Target, an ABM domain-containing protein: MTVVKINAITVPAGQGPELEARFAARFAQGCMGDVDGFLGYELLRPVAGDTRYFVYTRWESDAAFQAWRTDGREAAHCDSSSPQVGTGADLLEFEAIDLAASPAAAAEG

Starting nanobody binder, numbered sequentially rather than by an antibody scheme: QVQLQESGGGLVQAGGSLRLSCAASGSVSSLLVLTWYRQAPGKQREWVATMLPKNRALYASSVEGRFTLSRDNAKNTVYLQMNSLKPEDTAVYYCNLYQKGTDYWGQGTQVTVSS

Predicted starting complex, target first:
Amino acid sequence: MTVVKINAITVPAGQGPELEARFAARFAQGCMGDVDGFLGYELLRPVAGDTRYFVYTRWESDAAFQAWRTDGREAAHCDSSSPQVGTGADLLEFEAIDLAASPAAAAEG
Amino acid sequence: QVQLQESGGGLVQAGGSLRLSCAASGSVSSLLVLTWYRQAPGKQREWVATMLPKNRALYASSVEGRFTLSRDNAKNTVYLQMNSLKPEDTAVYYCNLYQKGTDYWGQGTQVTVSS
């Protein structure tokens, strides 16, 4: 089951561009490229509705994320302490529902 | 271990130009990421520009179009060309090298722009 882990980061006024540059640096250095079960991430800039930046990450499973969170951060060769750990971030956790596998077909049983 | 040395600061009139250098020595990665920050007295340190691998450069909006990053890989040196300088650019400029989760800092070079 693919999971989504979002680190919602409160960013002080005027520091958004610096945060973006730091994530671009991590991306350019190939951070997370060798992490088992990691499927990628995006940094989302707030436009409306919420004022926080979201680090949107996708994982093959919760177990893969938990393994990285516990032991894998230091082995990734880049600053794996994402801003959420040291910056007052909130972790939001989701399961990605596969809409193509409609439960309507299963409901006939 | 990495050491950083900034140079090229000084006094210049508004509208003038300066070129800052940040020379890195020691165990410097080929994926060099080097950032310029500046700090005016009594203010917080402000991000100015970041040099990324493969000659990508990012700039703060306050300096974009006026400041240009370049690098000399043979010398492990990144340059900040500062044109059309304004009194608001007056600050101590620091270079920062980000490598393997660690930030290394230089000692700073003073830039003073007189009106």
């Amino acid at each position: 089951m693919t999971v989504v882990k979002i680190n919602a980061i409160t960013v002080p006024a005027g520091q958004g561009p610096e945060l973006e540059a730091r994530f671009a640096a991590r991306f350019a250095q190939g951070c997370m490229g060798d992490v088992d079960g990691f499927l990628g991430y995006e940094l989302l800039r707030p436009v409306a509705g919420d004022t926080r930046y979201f680090v949107y990450t996708r994982w093959e499973s919760d177990a893969a994320f938990q393994a990285w969170r516990t032991d894998g951060r230091e082995a990734a060769h880049c600053d794996s302490s994402s801003p959420q750990v040291g910056t007052g971030a909130d972790l939001l956790e989701f399961e990605a529902i596969d809409l193509a596998a409609s439960p309507a077909a299963a409901a006939e049983g | 271990q990495v050491q950083l040395q900034e140079s090229g600061g000084g006094l210049v009139q508004a509208g003038g130009s300066l070129r800052l250098s940040c020379a890195a020595s020691g165990s410097v990665s080929s994926l060099l990421v080097l950032t310029w920050y500046r700090q005016a007295p009594g203010k917080q340190r402000e991000w100015v520009a970041t040099m990324l691998p493969k000659n990508r450069a990012l700039y703060a909006s306050s300096v974009e179009g006026r400041f240009t990053l370049s690098r000399d890989n043979a010398k492990n040196t990144v340059y900040l060309q500062m044109n059309s300088l304004k009194p608001e650019d007056t600050a101590v400029y620091y270079c920062n090298l980000y490598q393997k989760g660690t930030d290394y800092w230089g000692q700073g070079t003073q830039v003073t722009v007189s009106s």

All structures and binding outcomes described here come from computation, not from experiment.

## Design 1: two swaps in CDR3

The binder receives p.Tyr98Gln/p.Gly101Lys. Its Tyr98 rests against target Ala25, Arg26 and Gln29, while its Gly101 grazes target Cys78 and Asp79. If we introduce both swaps, we see tighter predicted binding, and this becomes the working design.

Binder Gln98 makes only light contact, but Lys101 lies against target Ala75 and hydrogen-bonds to its backbone. Binder Asp103 and Trp105 gain hydrogen bonds to target Ser81, while binder Leu31 loses its backbone bond to target Gln29. The new polar contacts may outweigh the lost aromatic packing, though neither swap can be credited alone.

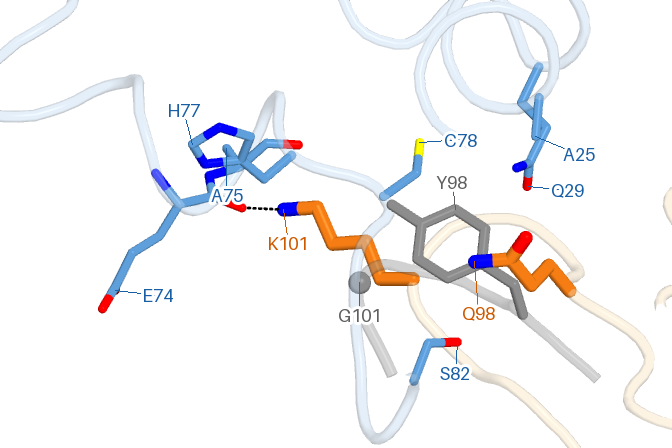
Binder p.Tyr98Gln/p.Gly101Lys, with old side chains in gray, new ones in orange and target residues, including Ala25, Gln29 and Ala75, in blue. The close-ups each come from a single predicted structure, whose polar contacts are dashed; the text follows the consensus of the predictions, so the two can differ.

## Design 2: two rings in CDR2

The pair p.Leu52Tyr/p.Leu58His replaces binder leucines that face a target helix, the first at Ala24 and Ala25 and the second at Ala21. Predicted affinity shows a large decline from the working design, and the pair is dropped.

The binder cannot be placed reliably, so there are no new contacts to interpret. Rings bearing polar groups may suit this alanine-rich surface poorly, but either swap could be responsible.

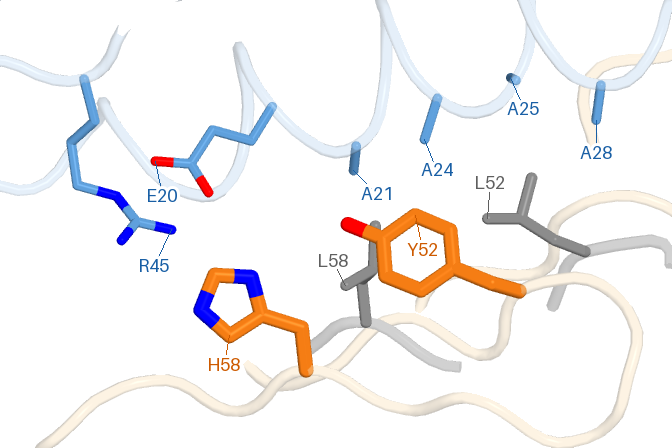
Binder p.Leu52Tyr/p.Leu58His with target residues including Ala21, Ala24 and Ala25.

## Design 3: tryptophan in CDR2

The swap p.Leu58Trp enlarges the binder residue that sits on target Ala21. Provided it is present, the binder's hold on the target is expected to tighten, and it joins the working design.

Binder Trp58 covers both Ala21 and Ala24 of the target, although binder Pro53 loses contact with target Ala28. Alanines leave a helix face low and open, and the broad indole ring probably buries more of it than leucine can.

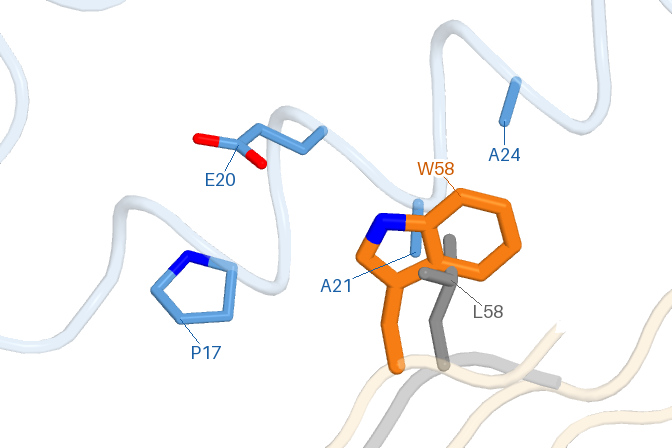
Binder p.Leu58Trp with target Pro17, Glu20, Ala21 and Ala24.

## Design 4: two isoleucines in CDR1

This design carries p.Leu32Ile/p.Val33Ile. Both original binder residues contact target Gln29, and the valine also meets target Ala25. With these swaps, the binder is predicted to bind about as tightly, and neither is kept.

Binder Ile33 retains the valine's partners, while Ile32 has no lasting contact. The extra carbon at position 33 seems to fit without reaching anything new.

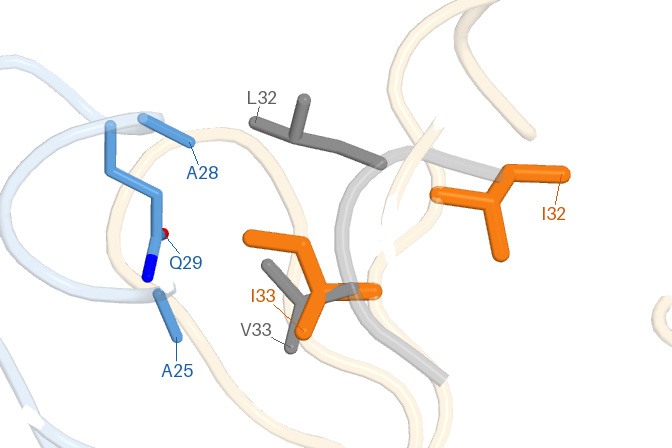
Binder p.Leu32Ile/p.Val33Ile with target Ala25, Ala28 and Gln29.

## Design 5: aliphatic swaps in CDR1 and CDR2

In p.Leu31Ile/p.Leu52Val, the outgoing binder Leu31 has no persistent partner, whereas Leu52 lies against target Ala24 and Ala25. If we introduce the pair, modelled binding tightens, and both swaps are carried forward.

Binder Ile31 likewise lacks a stable contact, and Val52 keeps only target Ala24. Nearby, binder Pro53 regains target Ala28, and binder Trp58 adds packing and a hydrogen bond to target Glu20. The shorter valine may let CDR2 settle against the helix, although its effect is not separated from that of Ile31.

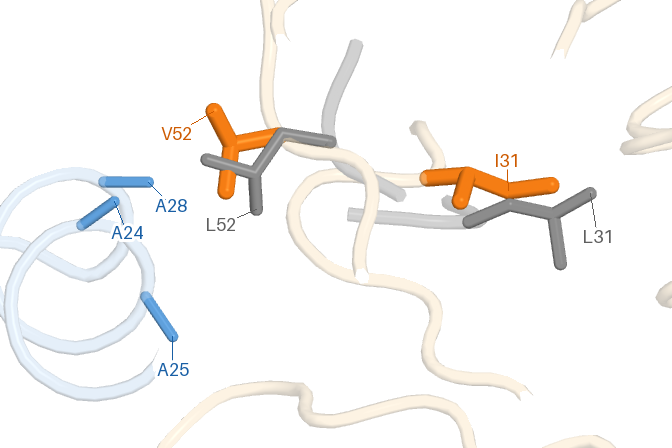
Binder p.Leu31Ile/p.Leu52Val with target Ala24, Ala25 and Ala28.

## Design 6: tyrosine in CDR3

The swap p.Lys101Tyr replaces a binder lysine that now only brushes target Glu74, Ala75, His77 and Cys78. Computed affinity shows no real departure from the working design, which keeps the lysine.

Binder Tyr101 finds no stable partner. Binder Gln98 gains a backbone hydrogen bond to target Gln29, while binder Asp103 loses its bond to the backbone of target Ser81. These changes may offset each other, and the lysine's charge appears dispensable.

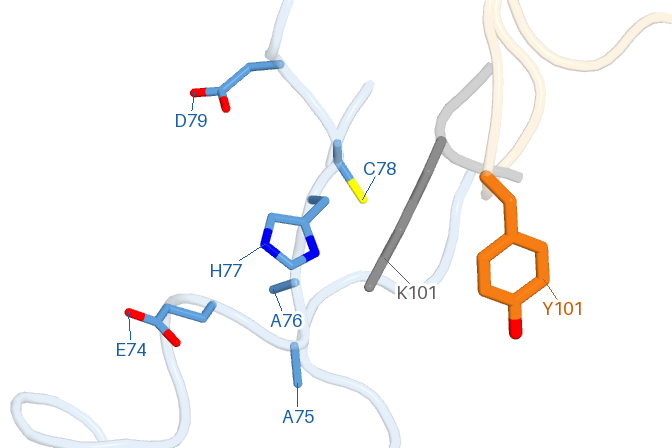
Binder p.Lys101Tyr with the target segment from Glu74 to Asp79.

## Design 7: lysine in CDR2

The swap p.Tyr59Lys alters a binder residue in marginal contact with target Pro17. With lysine present, the binder's modelled hold stays about level, and the swap is not adopted.

Binder Lys59 has the same faint contact. This side chain probably contributes little to the interface, which would explain why a charge can replace a ring.

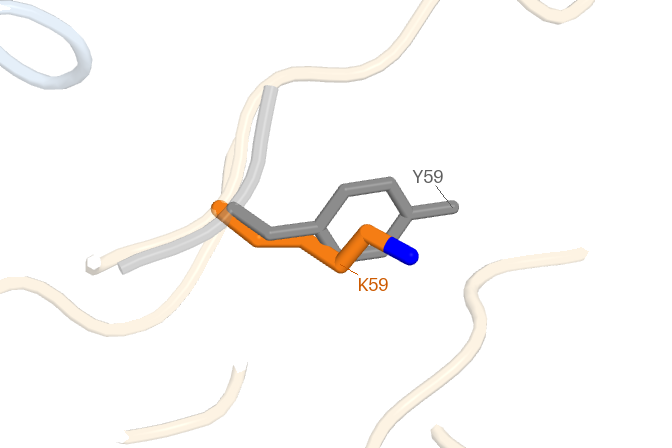
Binder p.Tyr59Lys, with no target residue near enough to be drawn.

## Design 8: threonine and glycine in CDR2

The pair p.Val52Thr/p.Tyr59Gly changes the binder valine resting on target Ala24 and the tyrosine skimming target Pro17. With both, the binder is predicted to bind far less tightly, so the working design stands.

No dependable bound arrangement emerges. Threonine may bring a hydroxyl into a nonpolar contact, and glycine may make the backbone supporting CDR2 too flexible, but the two possibilities cannot be told apart.

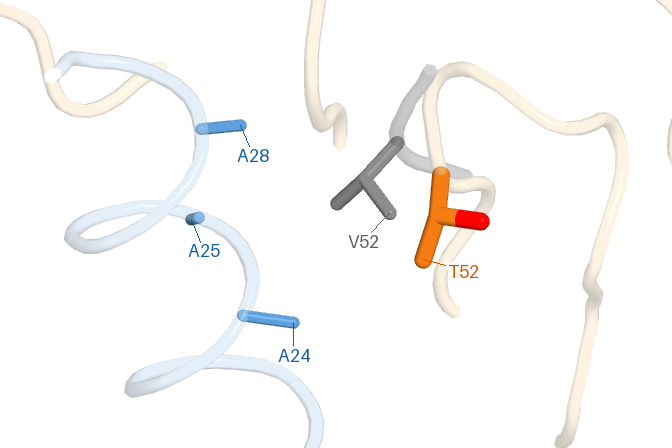
Binder p.Val52Thr with target Ala24, Ala25 and Ala28.

## Design 9: methionine in CDR1, asparagine in CDR3

The swaps are p.Val33Met/p.Gln98Asn. Binder Val33 sits against target Ala25 and Gln29, and binder Gln98 lightly meets those residues and target Asp79 and Ser80. If we introduce the pair, we see looser predicted binding, and it is set aside.

Binder Met33 contacts target Arg22 and Ala25, and binder Asn98 hydrogen-bonds to target Gln29. Binder Leu32 and Val52 gain some packing, but in the framework Trp47 loses target Ala21, and Tyr37 trades its hydrogen bond from target Ser82 to Arg22. The longer methionine may shift how the binder sits, though the asparagine could also contribute.

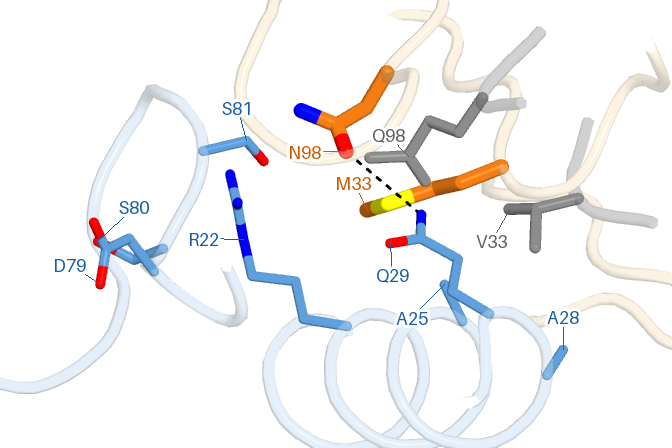
Binder p.Val33Met/p.Gln98Asn with target residues including Arg22, Ala25 and Gln29.

## Design 10: glycine in CDR2, valine in CDR3

The pair p.Trp58Gly/p.Lys101Val removes the binder indole covering target Glu20, Ala21 and Ala24, along with the lysine loosely adjoining target Ala75 and its neighbors. Predicted affinity falls far below that of the working design, which is retained.

The bound position is too uncertain to assign contacts. Since binder position 101 has already tolerated tyrosine, loss of the tryptophan is the likelier cause.

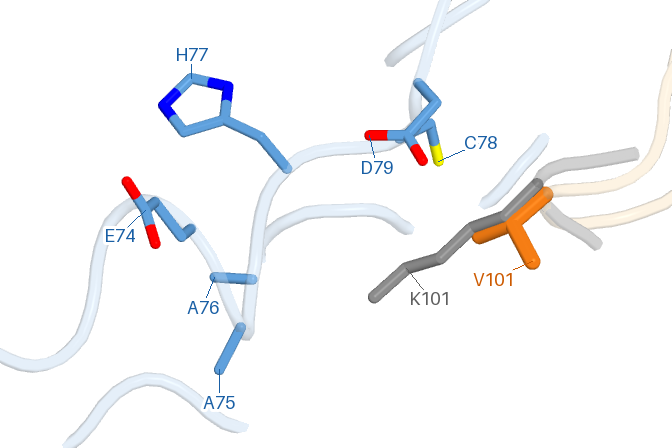
Binder p.Lys101Val, laid onto the earlier design's pose, with target Glu74 to Asp79.

## Design 11: leucine in CDR2

The swap p.Trp58Leu restores the binder's starting residue where tryptophan spans target Glu20, Ala21 and Ala24. Provided leucine is present, the binder's hold is expected to loosen, so tryptophan stays.

Binder Leu58 still meets target Glu20 and Ala21, but it misses Ala24 and its side chain cannot donate a hydrogen bond. New bonds from binder Asp103 and Trp105 to target Ser80 and Ser81, respectively, apparently do not compensate. Together with design 3, this isolates a predicted benefit of tryptophan, probably from its breadth and its ring NH.

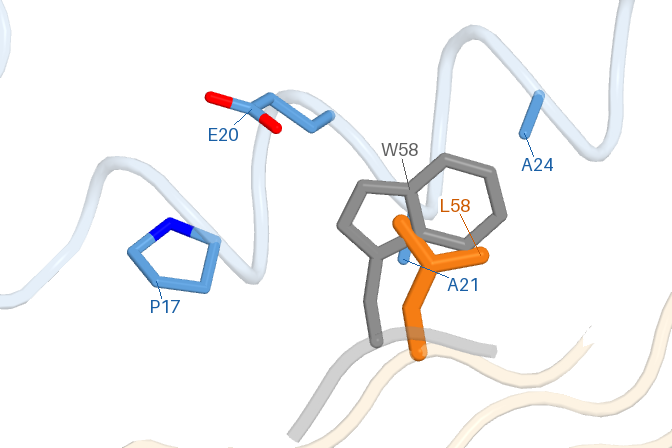
Binder p.Trp58Leu with target Pro17, Glu20, Ala21 and Ala24.

## Design 12: methionine in CDR3

The swap p.Lys100Met replaces a binder lysine whose backbone hydrogen-bonds to target Gln29. With methionine, the modelled binder appears to bind just as tightly, and the working design is unchanged.

Binder Met100 only grazes target Gln29. This suggests that neither the charge nor that backbone bond is critical.

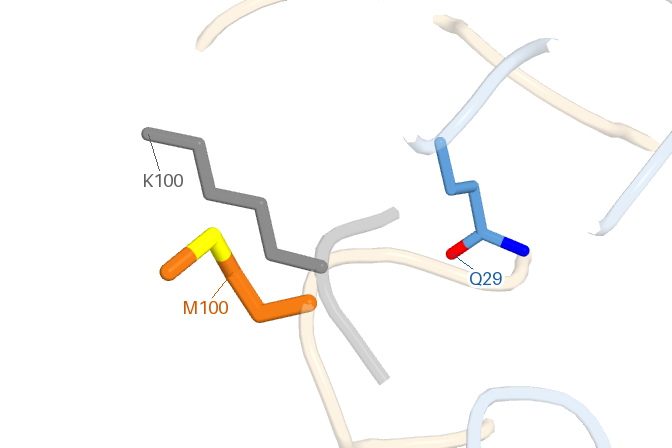
Binder p.Lys100Met with target Gln29.

## Design 13: arginine in CDR3

The swap p.Lys101Arg preserves the charge of the binder residue that skirts target Glu74, Ala75, His77 and Cys78. If we introduce it, predicted binding is steady, and it is not carried forward.

Binder Arg101 hydrogen-bonds to the backbone of target Ala75. Such a bond may yield little at the edge of an interface, where water competes and a long side chain must give up mobility.

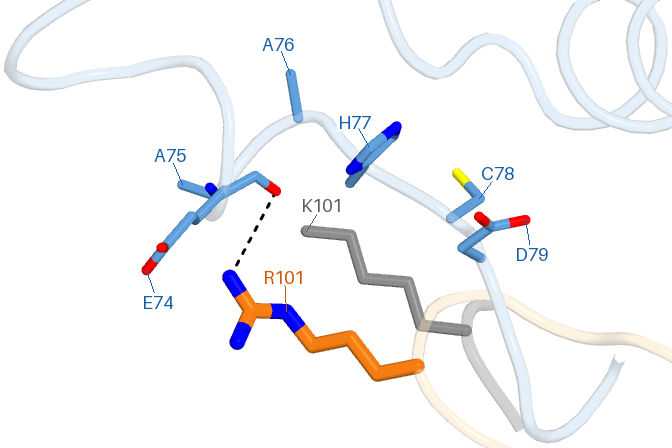
Binder p.Lys101Arg with target Glu74 to Asp79.

## Design 14: charges in CDR1 and CDR3

The pair p.Leu32Arg/p.Gln98Asp changes two lightly engaged binder residues, the leucine by target Ala28 and the glutamine by target Ala25, Gln29, Asp79 and Ser80. Computed affinity is about that of the working design, and neither swap is retained.

Binder Arg32 hydrogen-bonds to the backbone of target Ala28. Binder Asp98 bonds to target Gln29 through both backbone and side chain, and binder Lys100 settles against target Gln29 and Cys78. The cost of stripping water from the new charges may cancel these gains.

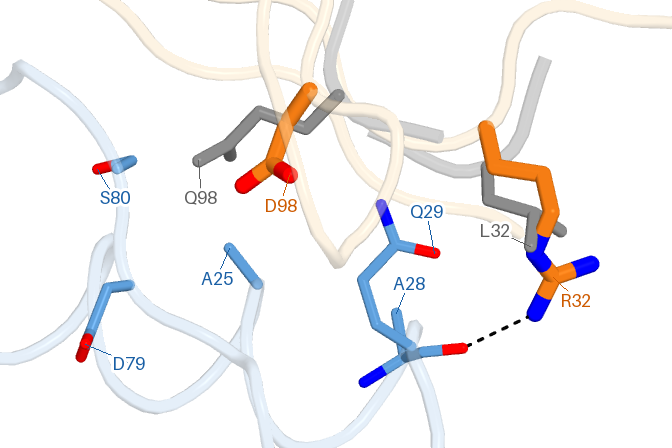
Binder p.Leu32Arg/p.Gln98Asp with target Ala25, Ala28, Gln29, Asp79 and Ser80.

## Design 15: arginine in CDR1, leucine in CDR2

In p.Leu32Arg/p.Trp58Leu, the binder gives up the leucine brushing target Ala28 and the tryptophan over target Glu20, Ala21 and Ala24. Provided both swaps are present, its predicted hold loosens greatly, and the pair is discarded.

Binder Arg32 again bonds to the backbone of target Ala28, while binder Leu58 lacks the hydrogen bond to target Glu20 and the contact with Ala24. The missing indole probably accounts for part of the decline, but the contacts do not explain why it exceeds that of design 11.

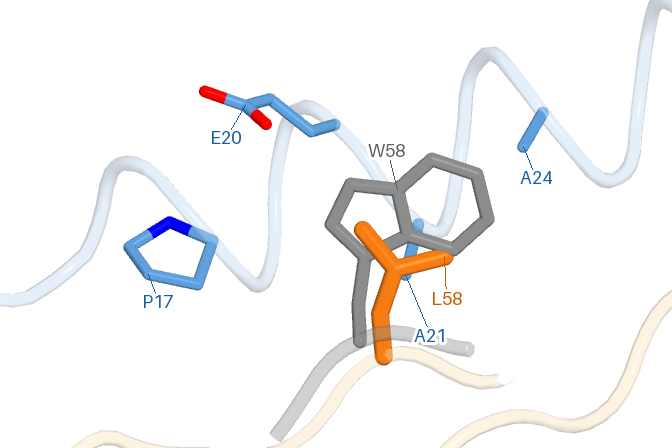
Binder p.Trp58Leu beside target Pro17, Glu20, Ala21 and Ala24.

## Design 16: valine in CDR2, tyrosine in CDR3

The pair p.Tyr59Val/p.Lys101Tyr replaces binder residues with glancing contacts, the first at target Pro17 and the second around target Ala75 and His77. With these swaps, the binder is expected to bind about as tightly, and the working design remains.

Binder Val59 still skims target Pro17. Binder Tyr101 leans on target His77, while binder Asp103 again loses its bond to the backbone of target Ser81. Both swapped positions seem peripheral, in line with designs 6 and 7.

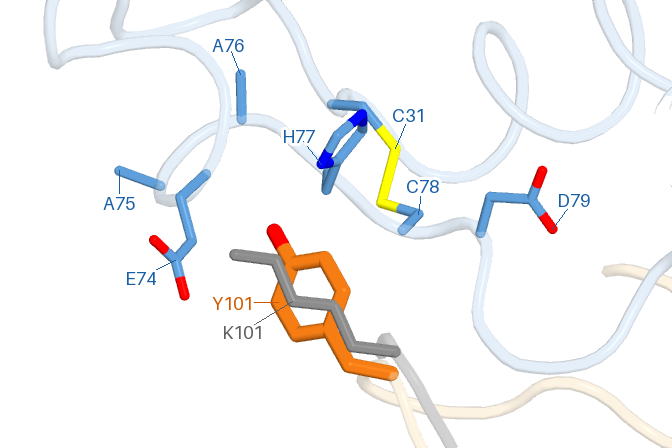
Binder p.Lys101Tyr with target Cys31 and Glu74 to Asp79.

## Design 17: tyrosine in CDR1

The swap p.Leu32Tyr puts a ring where the binder's leucine just reaches target Ala28. If we introduce it, we see essentially unchanged predicted binding, and leucine is kept.

Binder Tyr32 makes no sustained contact, and binder Val33 loses its packing against target Gln29. Position 32 probably lies too near the rim for the added bulk to help.

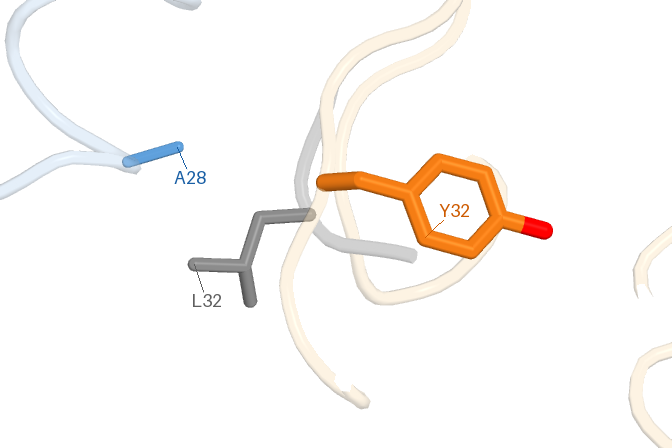
Binder p.Leu32Tyr with target Ala28.

## Design 18: isoleucine in CDR2, tryptophan in CDR3

The pair p.Trp58Ile/p.Lys101Trp takes the binder's indole off target Glu20, Ala21 and Ala24 and adds one where lysine brushes target Glu74, Ala75, His77 and Cys78. Predicted affinity declines sharply from the working design, and neither swap is kept.

Binder Ile58 contacts target Pro17 and Ala21, and binder Trp101 contacts target Gln29, Cys31 and His77. Binder Tyr37, Gln98 and Asp103 also gain interactions. These additions seem unable to replace the indole on the helix, although the two swaps are not tested separately.

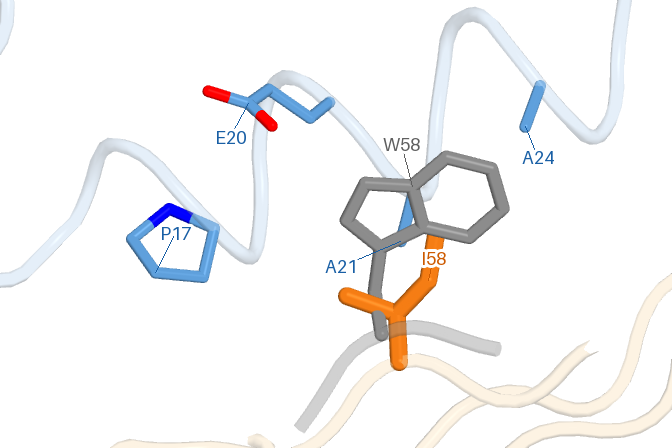
Binder p.Trp58Ile with target Pro17, Glu20, Ala21 and Ala24.

## What the predictions favor

The best design overall is design 5, which carries p.Leu31Ile/p.Leu52Val/p.Leu58Trp/p.Tyr98Gln/p.Gly101Lys. Its predicted binding is far better than that of the starting nanobody, and its interface is modelled with moderate confidence.

Final sequence: QVQLQESGGGLVQAGGSLRLSCAASGSVSSILVLTWYRQAPGKQREWVATMVPKNRAWYASSVEGRFTLSRDNAKNTVYLQMNSLKPEDTAVYYCNLQQKKTDYWGQGTQVTVSS

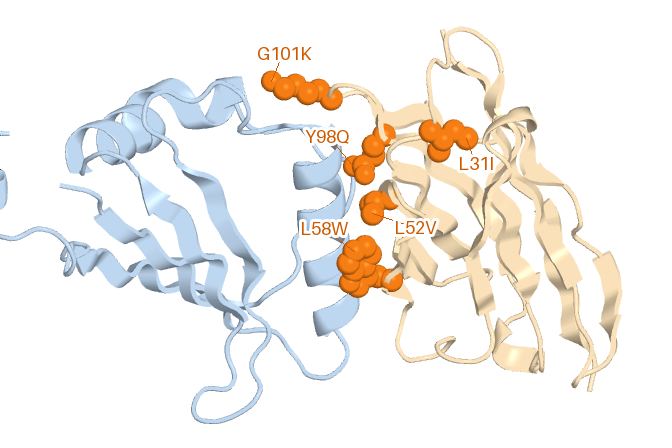
The whole final complex, with the target in pale blue, the binder in pale orange and side chains that differ from the start as orange spheres.

The predictions favor a binder that covers the target's alanine-rich helix face with closely fitting, largely nonpolar side chains. The clearest preference is for tryptophan at binder position 58, which spans target Ala21 and Ala24 and hydrogen-bonds to target Glu20. Binder Trp47 adds a second broad ring over target Pro17, Glu18 and Ala21. Compact residues complete the surface: binder Thr50, Val52, Val33 and Pro53 meet target Ala21, Ala24, Ala25 and Ala28, respectively.

Polar contacts flank this patch. Binder Tyr37 and Asp103 hydrogen-bond to Ser82 and Ser81 in a target loop, although, like binder positions 47, 50 and 53, they are never varied. The backbone of binder Lys100 bonds to target Gln29, a contact that appears dispensable. Binder positions 32, 59, 100 and 101 each accept a quite different side chain with little predicted effect, and extra hydrogen bonds from positions 32, 98 and 101 bring no clear further gain.

Above all, the predictions argue against a smaller residue at binder position 58. On the weaker evidence of paired swaps, they also disfavor tyrosine or threonine at 52, glycine at 59, and methionine at 33 combined with asparagine at 98.